# Fitting a minibinder to a cyclic nucleotide-binding domain protein

A phenylalanine on a target helix, its ring met by the binder's small alanines, marks this largely hydrophobic site. The target is a cyclic nucleotide-binding domain-containing protein from Fusobacteriaceae, and the binder is a 67-residue design with two helices joined by a loop. All structures and binding effects here come from calculation, not experiment.

Target sequence: MNMIFLNKNDRHYLDGKFYIIKKGKIISRDILENGKILTYENYLTSGEIIGNFFSFLTLKDIYIPDIDIEVEALEDDTVLEEFNFNSNILTDDNFISKIITHLAKKTLIKFFYQLYDTQGYILSILKLYNNDTGFISKKEINYENFNISKSQFYLVLSKLKKEKYILDDSDGIYLNLKKIDTYLSSL

Starting binder: MSEEEEFKENILKRAERKIDELIKRFEELFSGGKKNREKARELLEEFKEFMLEVIRALVEAALKKDQ

Co-folded model of the target and the binder:
């Protein structure tokens, strides 16, 4: 049984393997061939499986670009266990749904980037993260998750606040979902 | 049809239904003009094909490990 033990801020390259988080929290970063780093989640926690699910396409002789995944532990005593797939897990509808959702989230963010302007891109990701409450906690707002420069992210956020697409609160932001949907539909 | 092929087909059918449900929700997120909506539909169809191939490859890999 291969286990990886991490303390806060420790980093680990997955090296083509899959892991299940047994304890703790991590942030996962895709490292592309050109060195660009992409993130898609604020954090992942126990019970979630991490790894590059697109790598299975190499078994079908379909070319995929090389990517590495680096994880960073956000808590002391973070534990990862190497995960091996078998046919029993494939009969679990929750497992299949989690894989589909994971891959869909990564792809959807790329579609927002391709189809929208920078404002529409940021608004779409904010809608994705608000969990239908219209509120996003301050702890969950990290410019890295938008895959754009820090200065560009905060410049656009300031504009969105001024134009009343979002409202600052001491604990986070509130989304004006109707105004956001109207803007996105105009694009 | 072999038992193994029936298992693969069952998993892929269940996965396709979930992907189709997700695609419907995703189309609502791309509610721009006709050009953007049509392009988004094209991208989502390509995405569906890739998703099904990923799941097929994963199922085949798992079955090889089980023998």
């Amino acid at each position: 049984m291969n286990m990886i033990f991490l303390n806060k801020n420790d980093r680990h390259y997955l090296d083509g393997k899959f892991y299940i988080i047994k304890k703790g929290k991590i942030i996962s970063r895709d490292i592309l061939e050109n060195g660009k780093i992409l993130t898609y989640e604020n954090y992942l926690t126990s019970g979630e499986i991490i790894g590059n699910f697109f790598s299975f396409l190499t078994l079908k002789d379909i070319y995929i670009p090389d990517i590495d995944i680096e994880v960073e532990a956000l808590e002391d005593d973070t534990v990862l266990e190497e995960f091996n797939f078998n046919s029993n897990i494939l009969t679990d509808d929750n497992f299949i749904s989690k894989i589909i959702t994971h891959l869909a989230k990564k792809t959807l963010i790329k579609f927002f980037y391709q189809l929208y302007d920078t404002q529409g891109y940021i608004l779409s990701i904010l809608k994705l993260y608000n969990n239908d409450t219209g509120f996003i906690s301050k702890k969950e707002i990290n410019y890295e998750n938008f895959n754009i420069s820090k200065s560009q992210f905060y410049l656009v956020l300031s504009k969105l606040k001024k134009e009343k697409y979002i409202l600052d609160d001491s604990d986070g932001i509130y989304l004006n979902l109707k105004k956001i949907d109207t803007y996105l539909s105009s694009l | 049809m072999s038992e193994e092929e029936e298992f693969k087909e069952n998993i892929l059918k269940r996965a396709e239904r979930k992907i189709d449900e997700l695609i419907k929700r995703f189309e609502e997120l791309f509610s721009g003009g006709k050009k953007n909506r049509e392009k988004a539909r094209e991208l989502l169809e390509e995405f569906k094909e890739f998703m099904l191939e990923v799941i097929r490859a994963l199922v085949e890999a798992a079955l090889k490990k089980d023998q």

Each trial changes the best binder so far, called the reference, which at first is the starting design.

## Trial 1: L43Q

With L43Q, is predicted binding tightened or loosened?

Result: Seemingly neither, so the reference stays. Leu43, in the binder's second helix, packs against target Phe111 and Leu115. The more polar glutamine keeps only Phe111, suggesting that the Leu115 contact is dispensable.

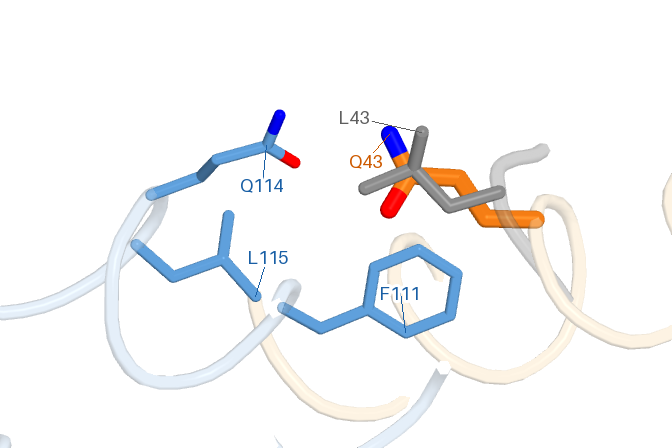
L43Q beside target Phe111, Gln114 and Leu115, with the old side chain gray, the new one orange and target residues blue. Throughout, dashed lines are the polar contacts of just the one model drawn; the discussion ignores those that don't recur across predictions.

## Trial 2: R14N and A62R

How do R14N and A62R affect the computed favourability of binding?

Result: It drops sharply, and both are discarded. In the reference, first-helix Arg14 forms a salt bridge with target Asp93 and a hydrogen bond to the target's Thr91 backbone. Second-helix Ala62 nestles against target Phe85, Asn86 and Leu90. The variant has no reliable placement, but lost charge pairing and crowding are both plausible causes.

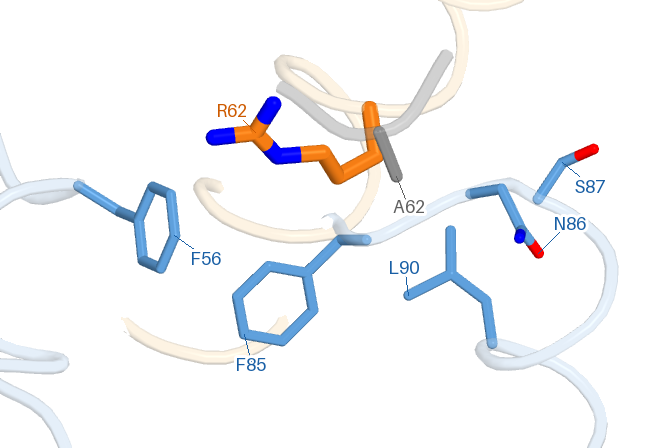
A62R with target Phe56, Phe85, Asn86, Ser87 and Leu90.

## Trial 3: S31G

Does S31G leave the target bound more firmly in the model?

Result: No, about as firmly, and the reference stands. The binder's loop residue Ser31 rests against target Ser185. Glycine hydrogen-bonds to that residue through its backbone, which may make up for the missing side chain.

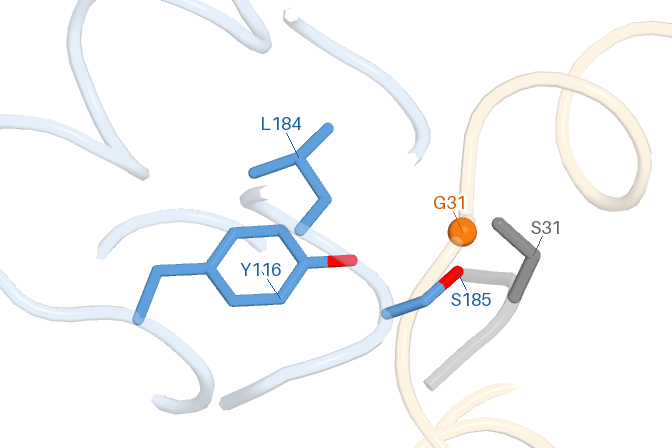
S31G near target Tyr116, Leu184 and Ser185.

## Trial 4: K39P and A57V

Is there any predicted benefit from K39P and A57V?

Result: None; the pair is a liability and is dropped. In the reference's second helix, Lys39 lies against target Leu115, and Ala57 against target Phe56 and Lys60. The new complex is too uncertain to read, though proline disrupts helices and branched valine suits them less well than alanine.

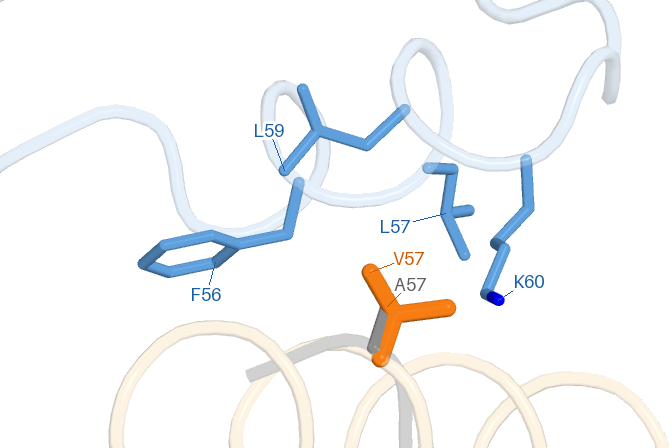
A57V with target Phe56, Leu57, Leu59 and Lys60.

## Trial 5: I11L, L22F, F30A and L58F

Do I11L, L22F, F30A and L58F tighten or loosen modelled binding?

Result: They appear to loosen it, and none is kept. Binder Ile11 and Leu22 normally meet target Leu90 and Ala104, respectively. The loop's Phe30 covers target Leu108, Phe111, Phe112 and Leu115, while binder Leu58 sits among target Phe53, Phe56 and Phe85. No dependable pose emerges. Removing one ring could leave a gap, and adding others could overfill the interface.

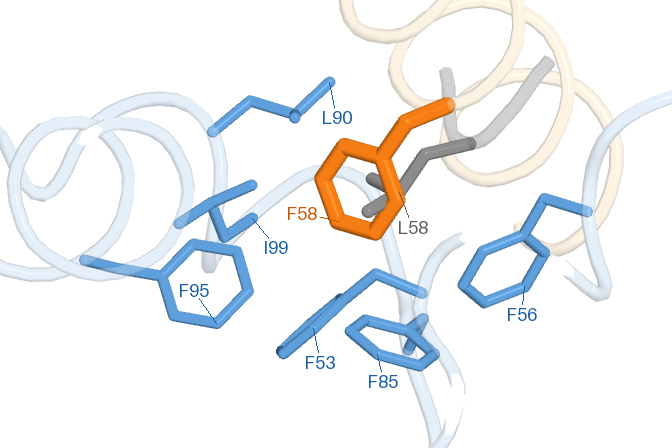
L58F among target Phe53, Phe56, Phe85, Leu90, Phe95 and Ile99.

## Trial 6: S31Q

What does S31Q do to the predicted favourability of binding?

Result: It is essentially unaffected, so serine stays. The loop trades its contact with target Ser185 for hydrogen bonds to target Tyr116 and Lys127. Such bonds compete with water, which may explain why neither glutamine nor glycine brings a gain.

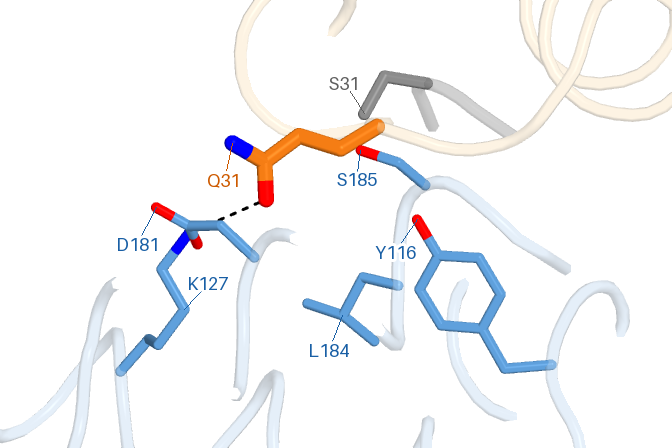
S31Q with target Tyr116, Lys127, Asp181, Leu184 and Ser185.

## Trial 7: I11M and L58Y

Would you expect a firmer hold with I11M and L58Y?

Result: The predicted hold is less firm, and both are set aside. With no trustworthy pose, the fate of binder Ile11's contact with target Leu90 is unknown. Tyrosine may be too large or polar for the target phenylalanines around binder Leu58, but both trials with a ring there also alter position 11.

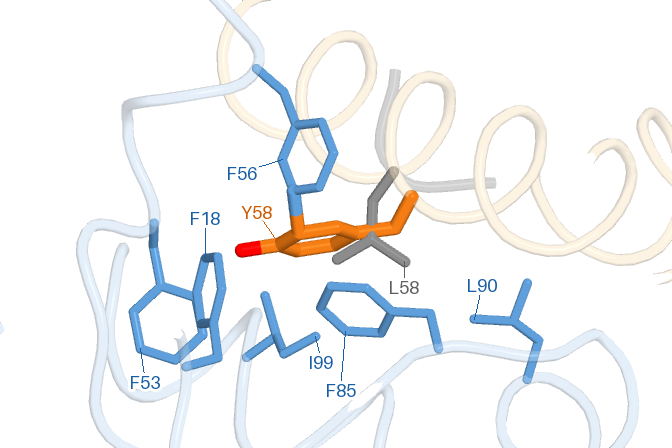
L58Y among target Phe18, Phe53, Phe56, Phe85, Leu90 and Ile99.

## Trial 8: M51A

Does binding benefit from M51A?

Result: Yes, there is a predicted benefit, and this becomes the reference. Second-helix Met51 packs against target Ile100 and Leu103, whereas alanine only grazes Leu103. Binder Leu22 now reaches target Ile100, although binder Glu60 loses its salt bridge to target Lys60. The contacts alone do not explain the gain; perhaps a long side chain here hinders the helices from settling.

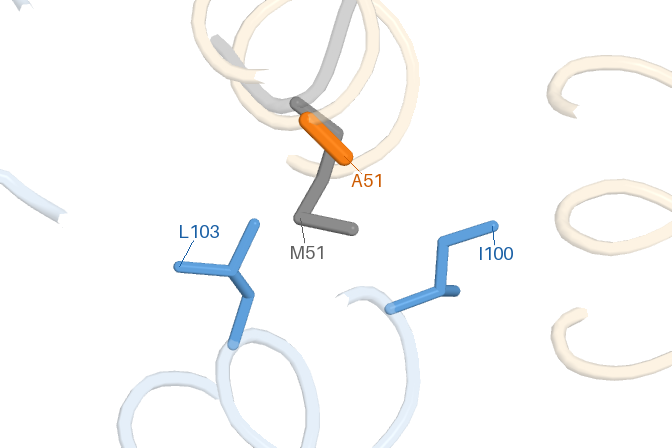
M51A facing target Ile100 and Leu103.

## Trial 9: K65L and D66E

With K65L and D66E, is computed binding tighter or looser?

Result: Apparently neither, and the reference holds. Near the binder's C-terminus, Lys65 hydrogen-bonds to target Asn84, while leucine merely brushes target Phe85. Glu66 preserves Asp66's hydrogen bonds to target Ser87, so either acid seems to serve.

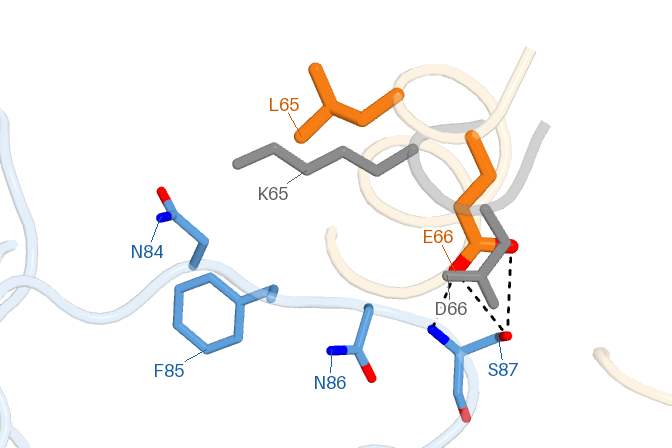
K65L and D66E beside target Asn84, Phe85, Asn86 and Ser87.

## Trial 10: F26A, A51E, A57E and A62V

How does modelled binding respond to F26A, A51E, A57E and A62V?

Result: It becomes less favourable, and all are rejected. Shrinking first-helix Phe26 loses target Ala104 but keeps target Leu108. The enlarged residues all add contacts: Glu51 with target Ile100, Glu57 with target Leu57, and Val62 with target Phe85 and Leu90. Pressing charges against hydrophobic groups is usually costly, which may outweigh the extra packing.

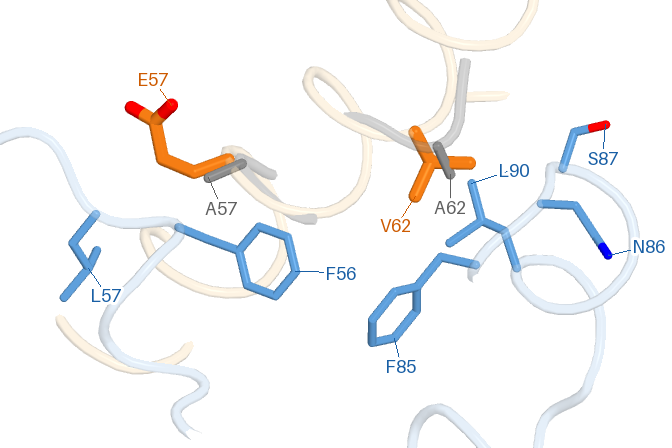
A57E and A62V with target Phe56, Leu57, Phe85, Asn86, Ser87 and Leu90.

## Trial 11: A57F and A61I

Is the target held more firmly with A57F and A61I?

Result: No, less firmly by prediction, so both alanines remain. They sit a helical turn apart against target Phe56. Both replacements keep that contact, and the new ring also reaches target Leu57 and Leu59. Their combined bulk may hinder a close approach.

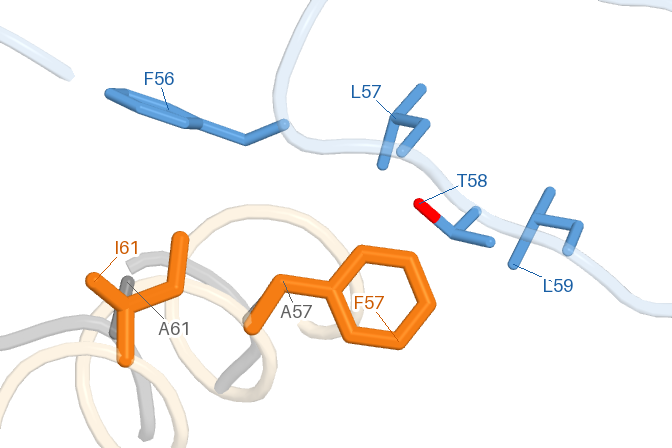
A57F and A61I against target Phe56, Leu57, Thr58 and Leu59.

## Trial 12: G33S, E53D, A61E and K65N

Is anything gained from G33S, E53D, A61E and K65N?

Result: Yes, predicted binding improves, and all four enter the reference. In the loop, Gly33's backbone bond to target Ser185 gives way to Ser33's light touch on target Ser185 and Leu187. Binder Asp53, like the glutamate before it, only skims target Leu57, and Glu61 keeps alanine's contact with target Phe56. Binder residue 65 moves its hydrogen bond from target Asn84 to the target's Phe85 backbone. These small shifts single out no cause.

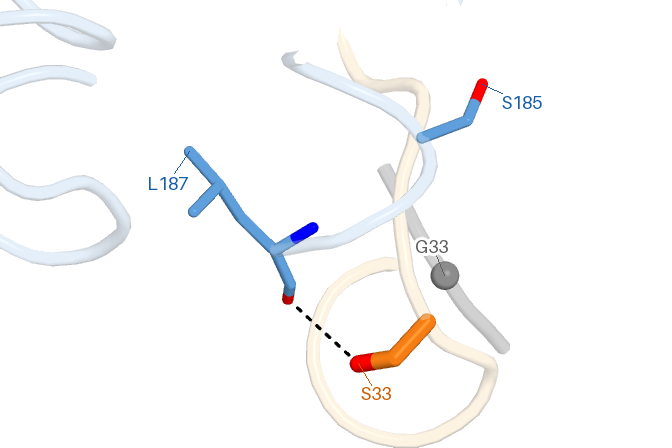
G33S beside target Ser185 and Leu187.

## Trial 13: F7A and I19V

Do F7A and I19V tighten or loosen the predicted grip?

Result: They loosen it, by the look of things, and are not kept. First-helix Phe7 spans target Ser87, Leu90 and Thr91, while alanine scarcely reaches Leu90. Binder Val19 retains isoleucine's contact with target Ile100, making the lost ring the likelier cause, though neither change is tested alone.

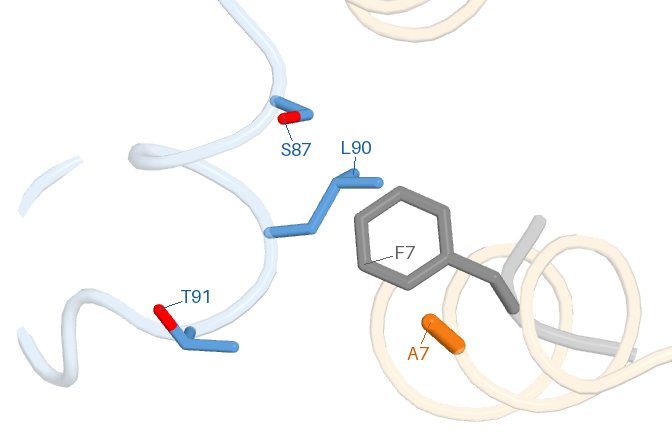
F7A near target Ser87, Leu90 and Thr91.

## Trial 14: L43F and F50L

How is the computed favourability of binding affected by L43F and F50L?

Result: It goes up, giving a new reference. Binder Leu43 meets only target Phe111 at this stage, whereas phenylalanine also covers target Thr107 and Leu108. Binder Leu50 keeps the old ring's contacts with target Phe54 and Leu57. Broader packing at 43 may help, but the credit belongs to the pair.

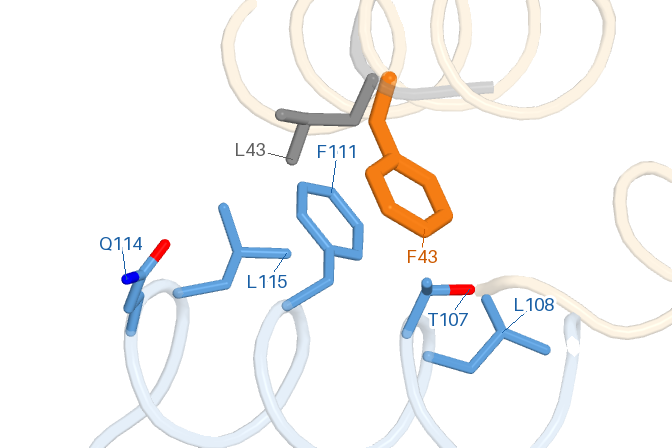
L43F with target Thr107, Leu108, Phe111, Gln114 and Leu115.

## Trial 15: A57G and D66E

Do A57G and D66E make for a firmer modelled complex?

Result: No, it is about as firm, and the reference is retained. Binder Ala57 packs against target Phe56 and Lys60, while glycine only brushes target Phe56 and Thr58. Binder Glu66 again keeps the bonds to target Ser87. New hydrogen bonds from binder Asp53 to target Thr58 may offset the lost packing.

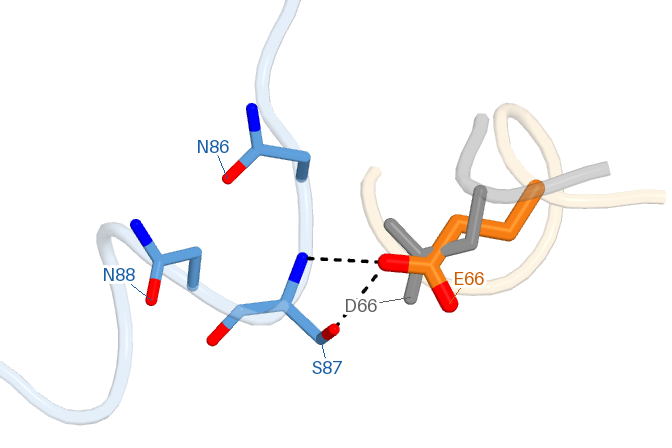
D66E beside target Asn86, Ser87 and Asn88.

## Trial 16: V54W and A62H

Is any binding benefit predicted from V54W and A62H?

Result: None. They are a large liability and are discarded. Binder Val54 fits among target Phe54, Leu57 and Leu103, and binder Ala62 against target Phe85, Asn86 and Leu90. The variant cannot be placed with confidence; either ring could be too large for its space.

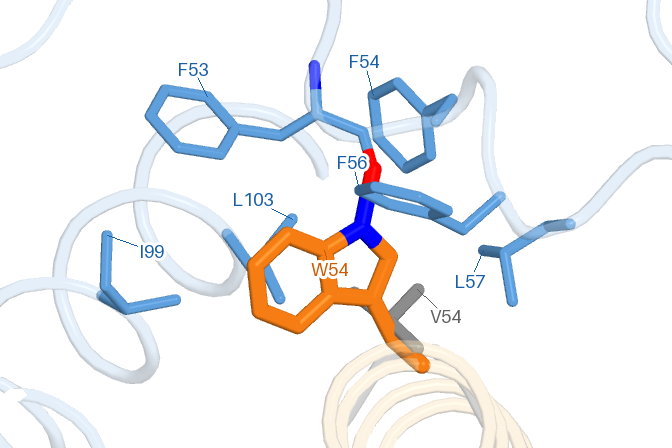
V54W among target Phe53, Phe54, Phe56, Leu57, Ile99 and Leu103.

## Trial 17: I55F

With I55F, is predicted binding tightened or loosened?

Result: Neither, it seems, so isoleucine stays. Second-helix Ile55 touches target Ile99, and phenylalanine adds target Ile96 and Ile100. Meanwhile binder Leu58 loses target Phe53, which may cancel the gain.

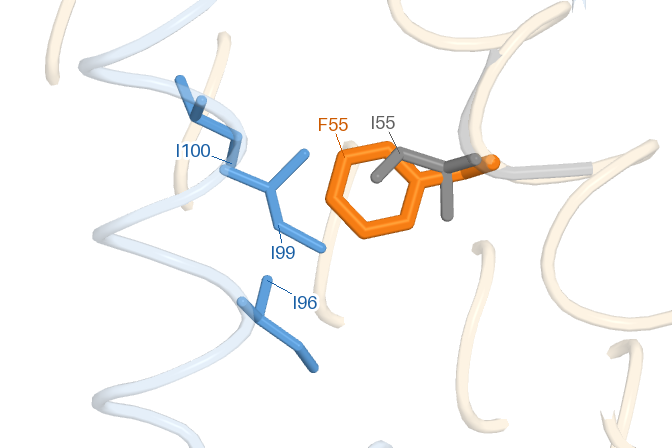
I55F against target Ile96, Ile99 and Ile100.

## The final design

The best design comes from trial 14 and carries G33S, L43F, F50L, M51A, E53D, A61E and K65N. It is predicted to bind far better than the start, with a confidently modelled interface.

Final binder: MSEEEEFKENILKRAERKIDELIKRFEELFSGSKKNREKAREFLEEFKELALDVIRALVEEALKNDQ

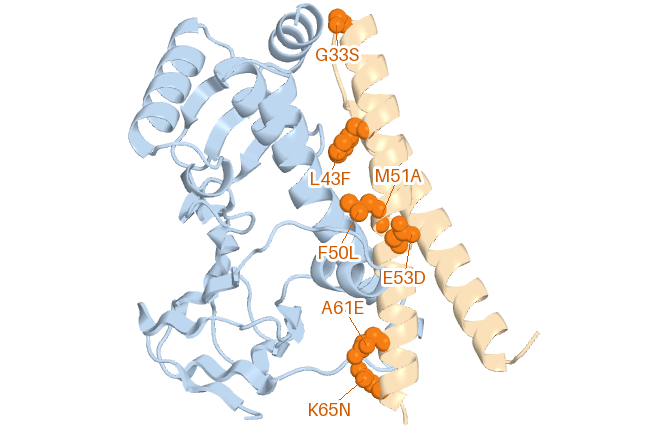
The final complex, with the target pale blue, the binder pale orange and side chains that differ from the start shown as orange spheres.

## What this target wants

The predictions favor hydrophobic side chains sized to their surroundings. Binder Phe26, Phe30 and Phe43 cover the target helix from Thr107 to Leu115, with binder Phe47 alongside and binder Phe7 over target Leu90. Aliphatic residues at binder positions 50, 54 and 58 meet the patch around target Phe53, Phe54 and Phe56. Alanine is favored at binder position 51, and small residues appear safest at 57 and 62.

Polar contacts complete the modelled interface: binder Arg14 pairs with target Asp93, and either acid at binder position 66 bonds to target Ser87. Binder positions 31 and 55 tolerate the substitutions tried.

The predictions argue against removing the rings at 7, 26 or 30, enlarging 54, 57, 58 or 62, and placing proline within a helix. These cautions all come from combined changes, so each one remains an inference.